Fitting a nanobody to a histidine kinase

The starting design is a nanobody that sits against a largely helical surface of its target, a histidine kinase sequence from Flavobacteriaceae.

Target: MTEQPNLSYIHQLSGGDKNFEEKLLIVLKHELPEEITQYRKNLKKKEFDAASSNIHKIKHKISILGLEKSYKVAEAYEDELREGNDDRAREFEEILRTMLAFIQQT

Starting design: QVQLVETGGGLVQPGGSLRLSCTASGFTFSDANMYWVRQAPGKGLEWLSEINGEDGSISYADSVKGRFTISRDNAKNTLYLQMNSLQPDDTAVYFCAKIDFGSGFGGGFEAYWGQGTQVTVSS

This is the structural model for those sequences.
């Protein structure tokens, strides 16, 4: 595993505009924990369509944090959950923990 | 071109109410993720509330939950923030925002902000 969350993509999009970066980080720091909390709740209840919808939103944050391999895992898992398959839950949870740790220290 | 214009700010006494409006143009309003954010004097930005464009879900920051209500009128392309039980620490410039995420990895995102409207809560 060589992939780590990073702000390189945010820096590219912003073109160095610190107001833009600050505004995006505020949204990420709020939305990501909320979306993860909802995902975990829905998965525990076996509400797989809802959990899949949570992953759809979380994928945007995975992409923004530059996590290409994790994005592919999330795409597959989103589709699998819609069919009732939660086999990737542990793998996805590791991705979530990594993102939360990064956002908190950023 | 995307344009967001906030109105409805002003001076209000503690315990009072205000309704902010954000008039939007240049995009399909009903599909958009829309946000309210504020910045108090000398402080950073604070996220307040969101309406998700895909499923209509609504969320609030704990600091405003129960006091503030986000809504929108798609026929008027207008986002609202009803603010009740206002206190001096609600004093800030309030901004509406539209944030779009591109599809796929590396699809990007776009963020647009209004100019802000000043809300001052003072006895």
């Amino acid at each position: 595993m060589t992939e780590q969350p990073n702000l390189s993509y945010i820096h590219q999009l912003s073109g160095g505009d610190k107001n833009f970066e600050e505004k995006l980080l505020i949204v990420l720091k709020h939305e990501l924990p909320e979306e993860i909390t909802q995902y975990r709740k829905n998965l525990k209840k076996k509400e797989f369509d809802a959990a899949s919808s949570n992953i759809h939103k979380i994928k945007h944050k995975i992409s923004i944090l530059g996590l290409e391999k994790s994005y592919k895992v999330a795409e597959a898992y989103e589709d699998e959950l819609r069919e009732g398959n939660d086999d990737r839950a542990r793998e996805f949870e590791e991705i979530l923990r990594t993102m939360l740790a990064f956002i908190q220290q950023t | 071109q995307v344009q967001l214009v906030e109105t409805g700010g002003g001076l209000v006494q503690p315990g009072g109410s205000l309704r902010l409006s954000c008039t939007a143009s240049g995009f399909t309003f009903s599909d958009a993720n829309m946000y309210w954010v504020r910045q108090a004097p000398g402080k950073g930005l604070e996220w307040l509330s969101e309406i998700n464009g895909e499923d209509g879900s609504i969320s609030y920051a704990d600091s405003v939950k129960g006091r503030f209500t986000i809504s929108r009128d798609n026929a008027k392309n207008t986002l609202y923030l009803q603010m009740n039980s206002l206190q001096p620490d609600d004093t800030a410039v309030y901004f509406c925002a539209k944030i779009d995420f591109g599809s796929g990895f590396g699809g990007g995102f776009e963020a647009y902000w209004g100019q802000g409207t000043q809300v001052t809560v003072s006895s």

Residues are numbered sequentially along each chain, not by an antibody scheme. The binder's CDR3 loop covers a hydrophobic patch around target Leu13, Leu24 and Ile64 and extends to Tyr71. CDR1 meets target Glu31, CDR2 meets Lys57, and the framework rests along the helix bearing Lys23 and His30. Every structure and binding outcome here is predicted, not measured.

Each step makes substitutions in the working design, the best binder so far.

Problem: Gly108Tyr adds a ring to CDR3 where the backbone hydrogen-bonds to target Tyr9. Does it help or hurt?

Solution: Neither; predicted binding is similar, so glycine stays. The tyrosine only grazes target Tyr9, while binder Gly107 takes over the hydrogen bond, perhaps compensating.

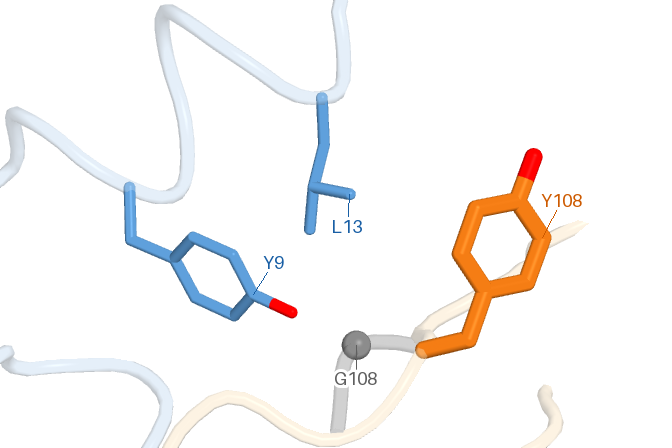
Gly108Tyr beside target Tyr9 and Leu13, with the old residue gray, the new one orange and the target's blue. Only one of the repeated predictions is pictured each time, with dashes for its possible hydrogen bonds; some don't hold up in repeat predictions, and the text doesn't count them.

Problem: In CDR2, Glu54 brushes target His56 and Asp55 forms a salt bridge with target Lys57. Is Glu54His/Asp55Val worth pursuing?

Solution: No, it is predicted to bind worse, and it cannot be placed reliably. Losing the salt bridge is a plausible cause, though neither substitution is tested alone.

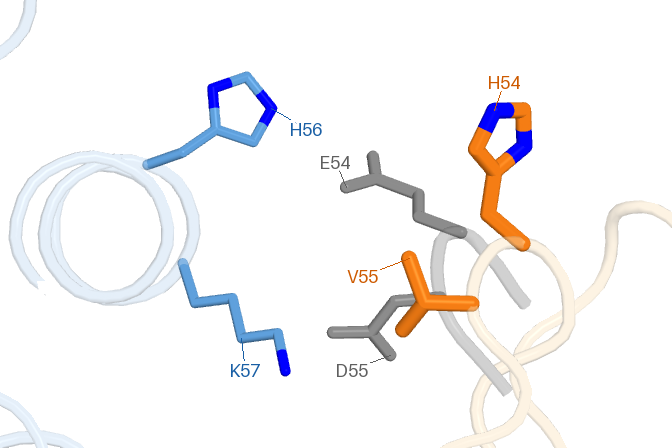
Glu54His/Asp55Val laid onto the earlier pose, with target His56 and Lys57.

Problem: CDR1's Tyr35 touches target Val27 and hydrogen-bonds to Glu31; CDR3's Phe109 lies against target Leu13, Phe20, Leu24 and Ile64. Would Tyr35Phe/Phe109Ile be worth keeping?

Solution: Not especially; modelled binding barely changes. The hydrogen bond and this contact with target Phe20 disappear, but the remaining packing apparently suffices.

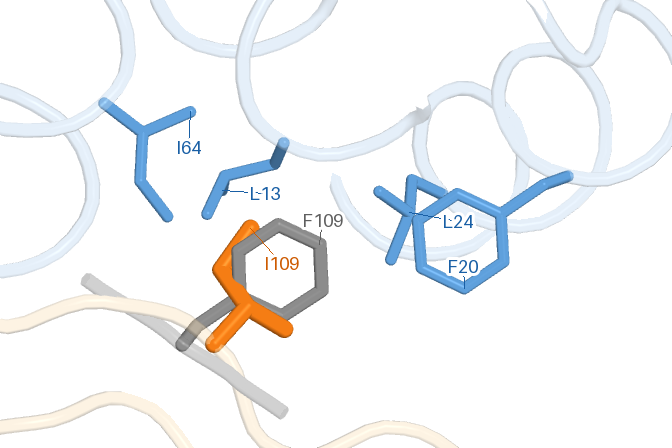
Phe109Ile with target Leu13, Phe20, Leu24 and Ile64.

Problem: In CDR3, Phe101 rests on target His60 and Ile64, and Gly104's backbone hydrogen-bonds to target Tyr71. True or false: Phe101Tyr/Gly104Ile binds less tightly than the working design.

Solution: False; it is predicted to bind more tightly and becomes the working design. Tyr101 hydrogen-bonds to target Glu31 and lies against His60 and Lys61. Binder Ile104 loses the backbone bond and only skims the target, so the added hydroxyl seems the likelier contributor, although the pair leaves that unproven.

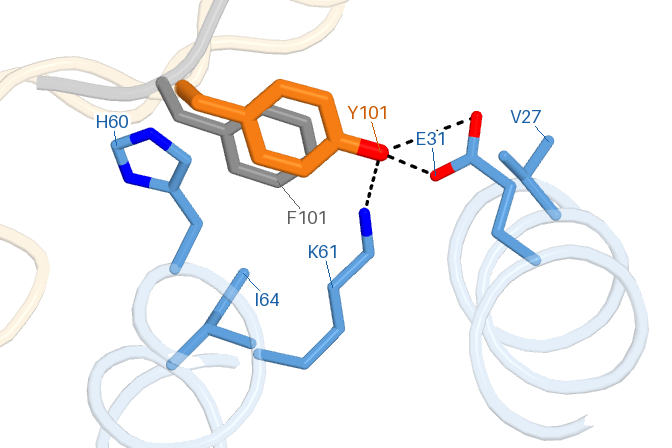
Phe101Tyr with target Val27, Glu31, His60, Lys61 and Ile64.

Problem: CDR2's Asn52 lightly touches target Lys57, and CDR3's Ile99 sits against target Val27. Does Asn52Ile/Ile99Phe help or hurt?

Solution: It hurts predicted binding, leaving no dependable pose. The ring may crowd target Val27, or isoleucine may suit the lysine's polar surroundings poorly.

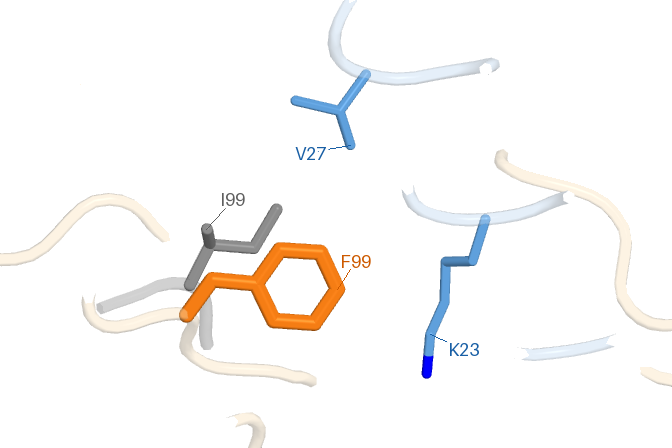
Ile99Phe with target Lys23 and Val27.

Problem: CDR2's Glu50 lies close to target Glu31, another negative charge. Is Glu50Tyr worth pursuing?

Solution: No, computed binding is worse despite the removal of a like charge. With no trustworthy pose, contacts cannot explain this; tyrosine may simply be too bulky.

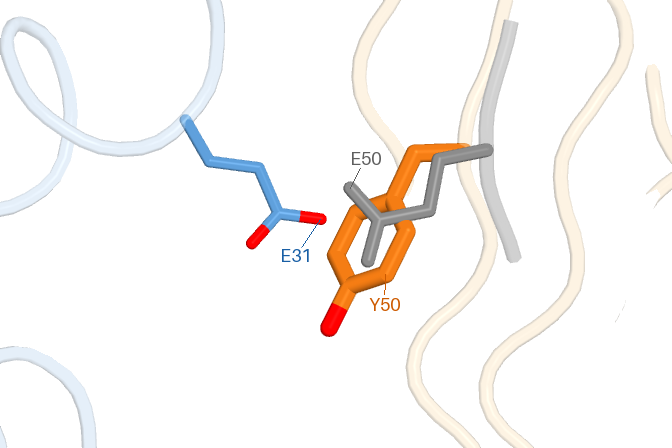
Glu50Tyr beside target Glu31.

Problem: In CDR3, Ile99 contacts target Val27, while Phe109 covers target Leu13, Leu24 and Ile64. If Ile99Val/Phe109Asp were adopted, would it be worth keeping?

Solution: No, predicted binding declines sharply, and no convincing complex emerges. Burying aspartate among hydrophobic side chains is probably costly, and the shorter valine may also loosen packing.

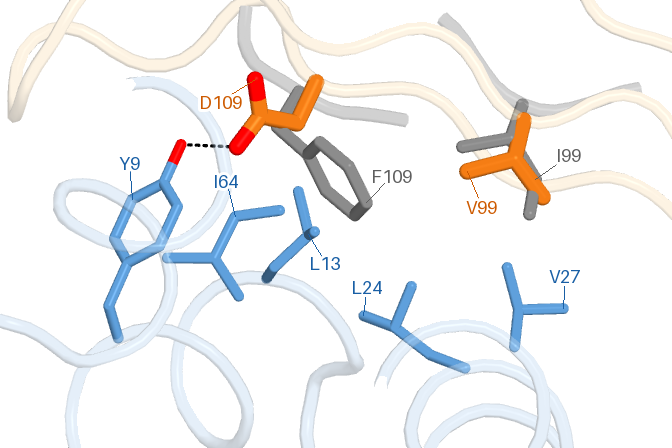
Ile99Val/Phe109Asp with target Tyr9, Leu13, Leu24, Val27 and Ile64.

Problem: CDR1's Asn33 has no lasting target contact, while CDR3's Gly106 makes backbone hydrogen bonds to target Tyr9 and Ser63. True or false: Asn33Ser/Gly106Pro weakens binding.

Solution: False; modelled binding is roughly equal, and the working design stands. Ser33 is likewise unengaged, and Pro106 keeps only glancing contact with those partners, suggesting that the hydrogen bonds are dispensable.

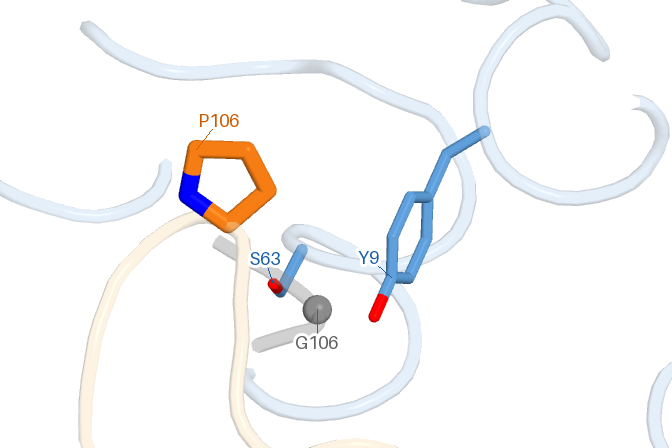
Gly106Pro with target Tyr9 and Ser63.

Problem: Binder Glu50 remains near target Glu31, and CDR3's Gly102 grazes target His60. Does Glu50Arg/Gly102His help or hurt?

Solution: It hurts in the prediction, and the binder's placement becomes uncertain. Arginine offers an opposite charge but, like tyrosine, may not fit; alternatively, the loop may need glycine's flexibility at 102.

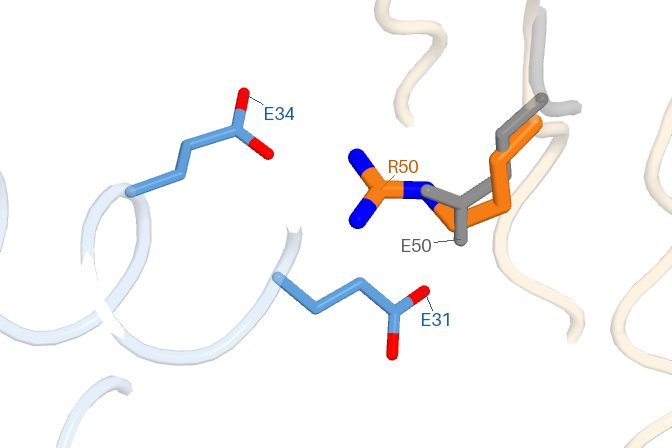
Glu50Arg with target Glu31 and Glu34.

Problem: In CDR3, Tyr101 engages target Glu31, His60 and Lys61, and Phe105 leans on target Glu68 and Tyr71. Is Tyr101Trp/Phe105Thr worth pursuing?

Solution: Not for binding, which is predicted to stay about level. Trp101 keeps the hydrogen bond to target Glu31 and also reaches Leu24, Val27, Leu28 and Ile64, while Thr105 scarcely meets target Tyr71. A gain at one site may offset a loss at the other.

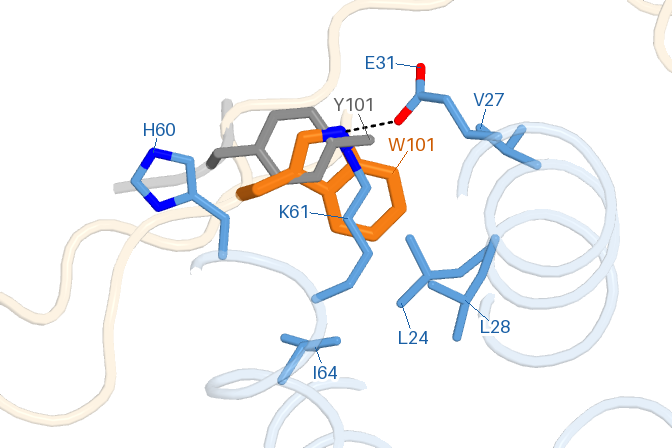
Tyr101Trp with target Leu24, Val27, Leu28, Glu31, His60, Lys61 and Ile64.

Problem: CDR3's Phe105 lies against target Glu68 and Tyr71, and its Gly108 now just brushes target Tyr9. Would Phe105Pro/Gly108His be worth keeping?

Solution: Not especially; computed binding hardly moves. Pro105 settles against target Ser63 and Tyr71, while binder His108 finds no stable partner. Position 105 apparently does not require an aromatic ring.

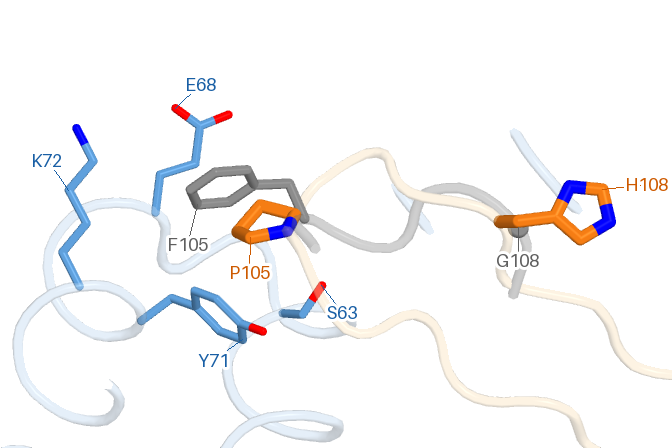
Phe105Pro/Gly108His with target Ser63, Glu68, Tyr71 and Lys72.

Problem: Binder Tyr35 and Tyr101 both hydrogen-bond to target Glu31 and pack against nearby residues. True or false: Tyr35Leu/Tyr101Asp binds less tightly than the working design.

Solution: True, and the predicted loss is large, with no reliable pose. Both rings and their hydroxyls are gone, and aspartate may repel target Glu31.

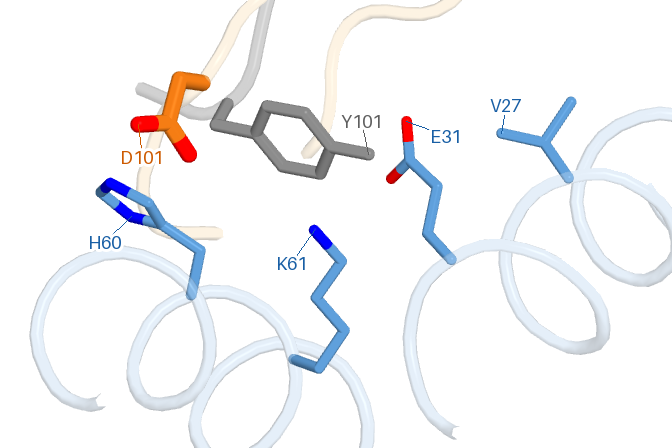
Tyr101Asp laid onto the earlier pose, with target Val27, Glu31, His60 and Lys61.

Problem: In CDR3, Ile104 skims target Ser63 and Tyr71, and Gly106 hydrogen-bonds to target Tyr9 and Ser63. Does Ile104Lys/Gly106Pro help or hurt?

Solution: Neither; expected binding is similar, and the pair is set aside. Lysine touches as lightly as isoleucine, and proline again gives up the backbone bonds. Neither side chain at 104 seems to contribute much.

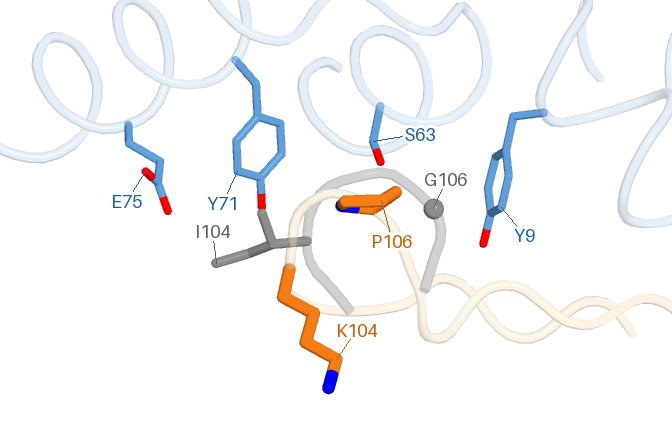
Ile104Lys/Gly106Pro with target Tyr9, Ser63, Tyr71 and Glu75.

Problem: Binder Ile104 still grazes target Ser63 and Tyr71, while Phe109 covers target Leu13, Leu24 and Ile64. Is Ile104Gly/Phe109Leu worth pursuing?

Solution: Yes, it is predicted to bind far better, and both substitutions enter the working design. Gly104 regains its backbone bond to target Tyr71. Leu109 holds the same hydrophobic patch and adds packing and a backbone hydrogen bond with target Tyr9. A freer loop, a better-fitting side chain or both could be responsible.

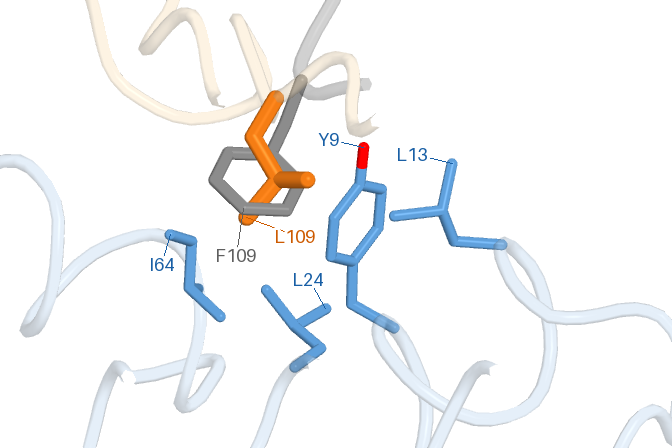
Phe109Leu with target Tyr9, Leu13, Leu24 and Ile64.

Problem: CDR2's Ser59 just reaches target His30. Binder Tyr101 now contacts target Leu28, His60 and Ile64 and hydrogen-bonds to Glu31 and Lys61. Would Ser59Asp/Tyr101Arg be worth keeping?

Solution: No, modelled binding falls steeply, leaving no credible pose. Arginine could pair with target Glu31, but it lacks an aromatic ring and may be repelled by Lys61. Binder Asp59 may share the blame.

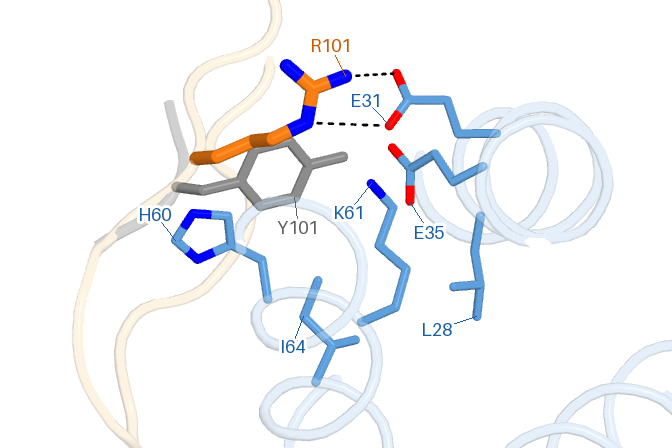
Tyr101Arg with target Leu28, Glu31, Glu35, His60, Lys61 and Ile64.

Problem: CDR1's Met34 makes no consistent contact with the target. True or false: Met34Ser binds less tightly than the working design.

Solution: False; it is predicted to bind much more tightly and is carried forward. Ser34 has no consistent contact either. In the framework, Trp113 picks up target Val27 as Trp47 releases it, which hardly explains so large a gain. Residue 34 usually points into the nanobody's core, so shrinking it may shift the neighboring loops.

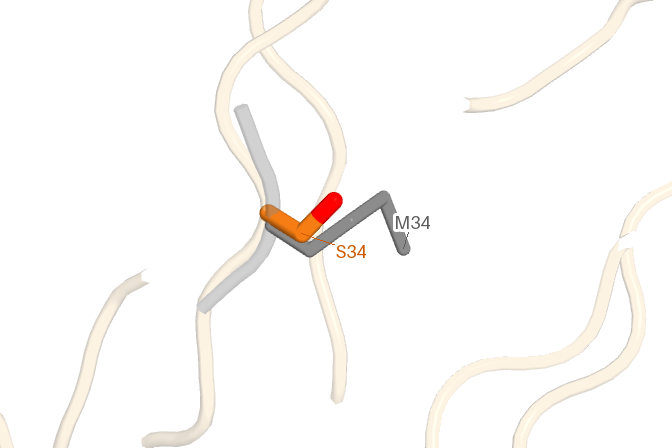
Met34Ser, with no target residue close enough to draw.

Problem: In CDR2, Asn52 brushes target Lys57, and Glu54 lightly touches target His56, Lys57 and His60. Does Asn52Asp/Glu54Asp help or hurt?

Solution: Neither; predicted binding is about the same, so the working design stays. Asp52 forms a salt bridge with target Lys57, while binder Asp54 falls out of contact. The bridge may add little because binder Asp55 already pairs with that lysine.

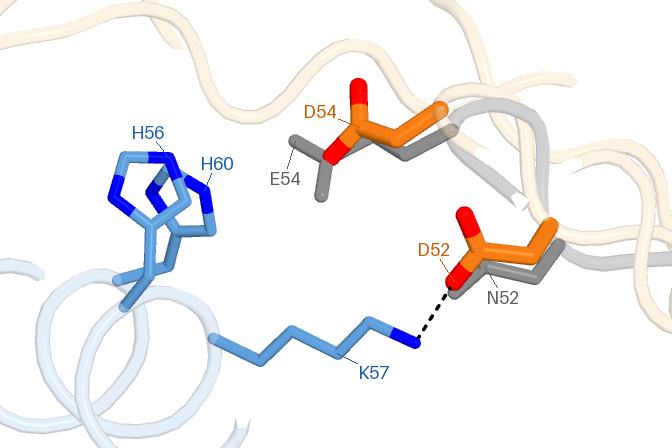
Asn52Asp/Glu54Asp with target His56, Lys57 and His60.

The best design overall carries Met34Ser/Phe101Tyr/Phe109Leu, with position 104 back at glycine. It is predicted to bind far better than the start, through a confidently modelled interface.

Final design: QVQLVETGGGLVQPGGSLRLSCTASGFTFSDANSYWVRQAPGKGLEWLSEINGEDGSISYADSVKGRFTISRDNAKNTLYLQMNSLQPDDTAVYFCAKIDYGSGFGGGLEAYWGQGTQVTVSS

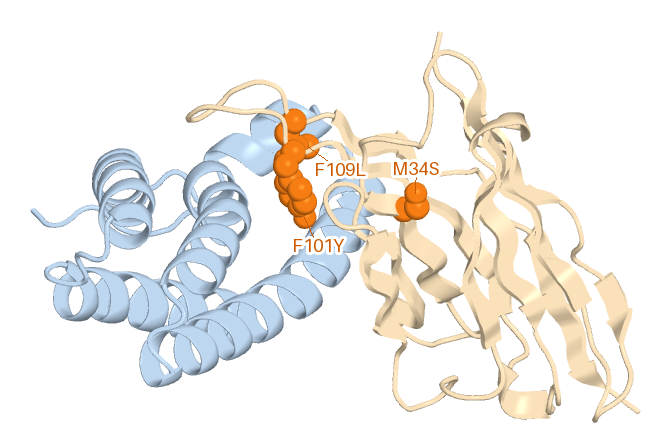
The final complex, with the target pale blue, the binder pale orange and side chains that differ from the start as orange spheres.

Against this target, the predictions favor a binder anchored through CDR3. Position 101 suits an aromatic side chain that can donate a hydrogen bond to target Glu31, either tyrosine or possibly tryptophan. Position 109 suits a hydrophobic side chain against target Leu13 and Ile64, with leucine in the best design. Charge is best avoided at both, since every variant carrying it there fares far worse, though always alongside a second substitution.

Around those anchors, the predictions favor glycine at binder position 104 for a backbone bond to target Tyr71, a ring at 35 and isoleucine at 99 against target Val27, and aspartate at 55 facing target Lys57. The framework's Leu45, Trp47, Phe95 and Trp113 add hydrophobic packing, although no step tests them. Variants with bulkier residues at binder position 50 lose ground, while positions 105, 106 and 108 tolerate change without evident gain. Finally, the predictions strongly favor a small serine over methionine at binder position 34, even though it makes no lasting contact with the target.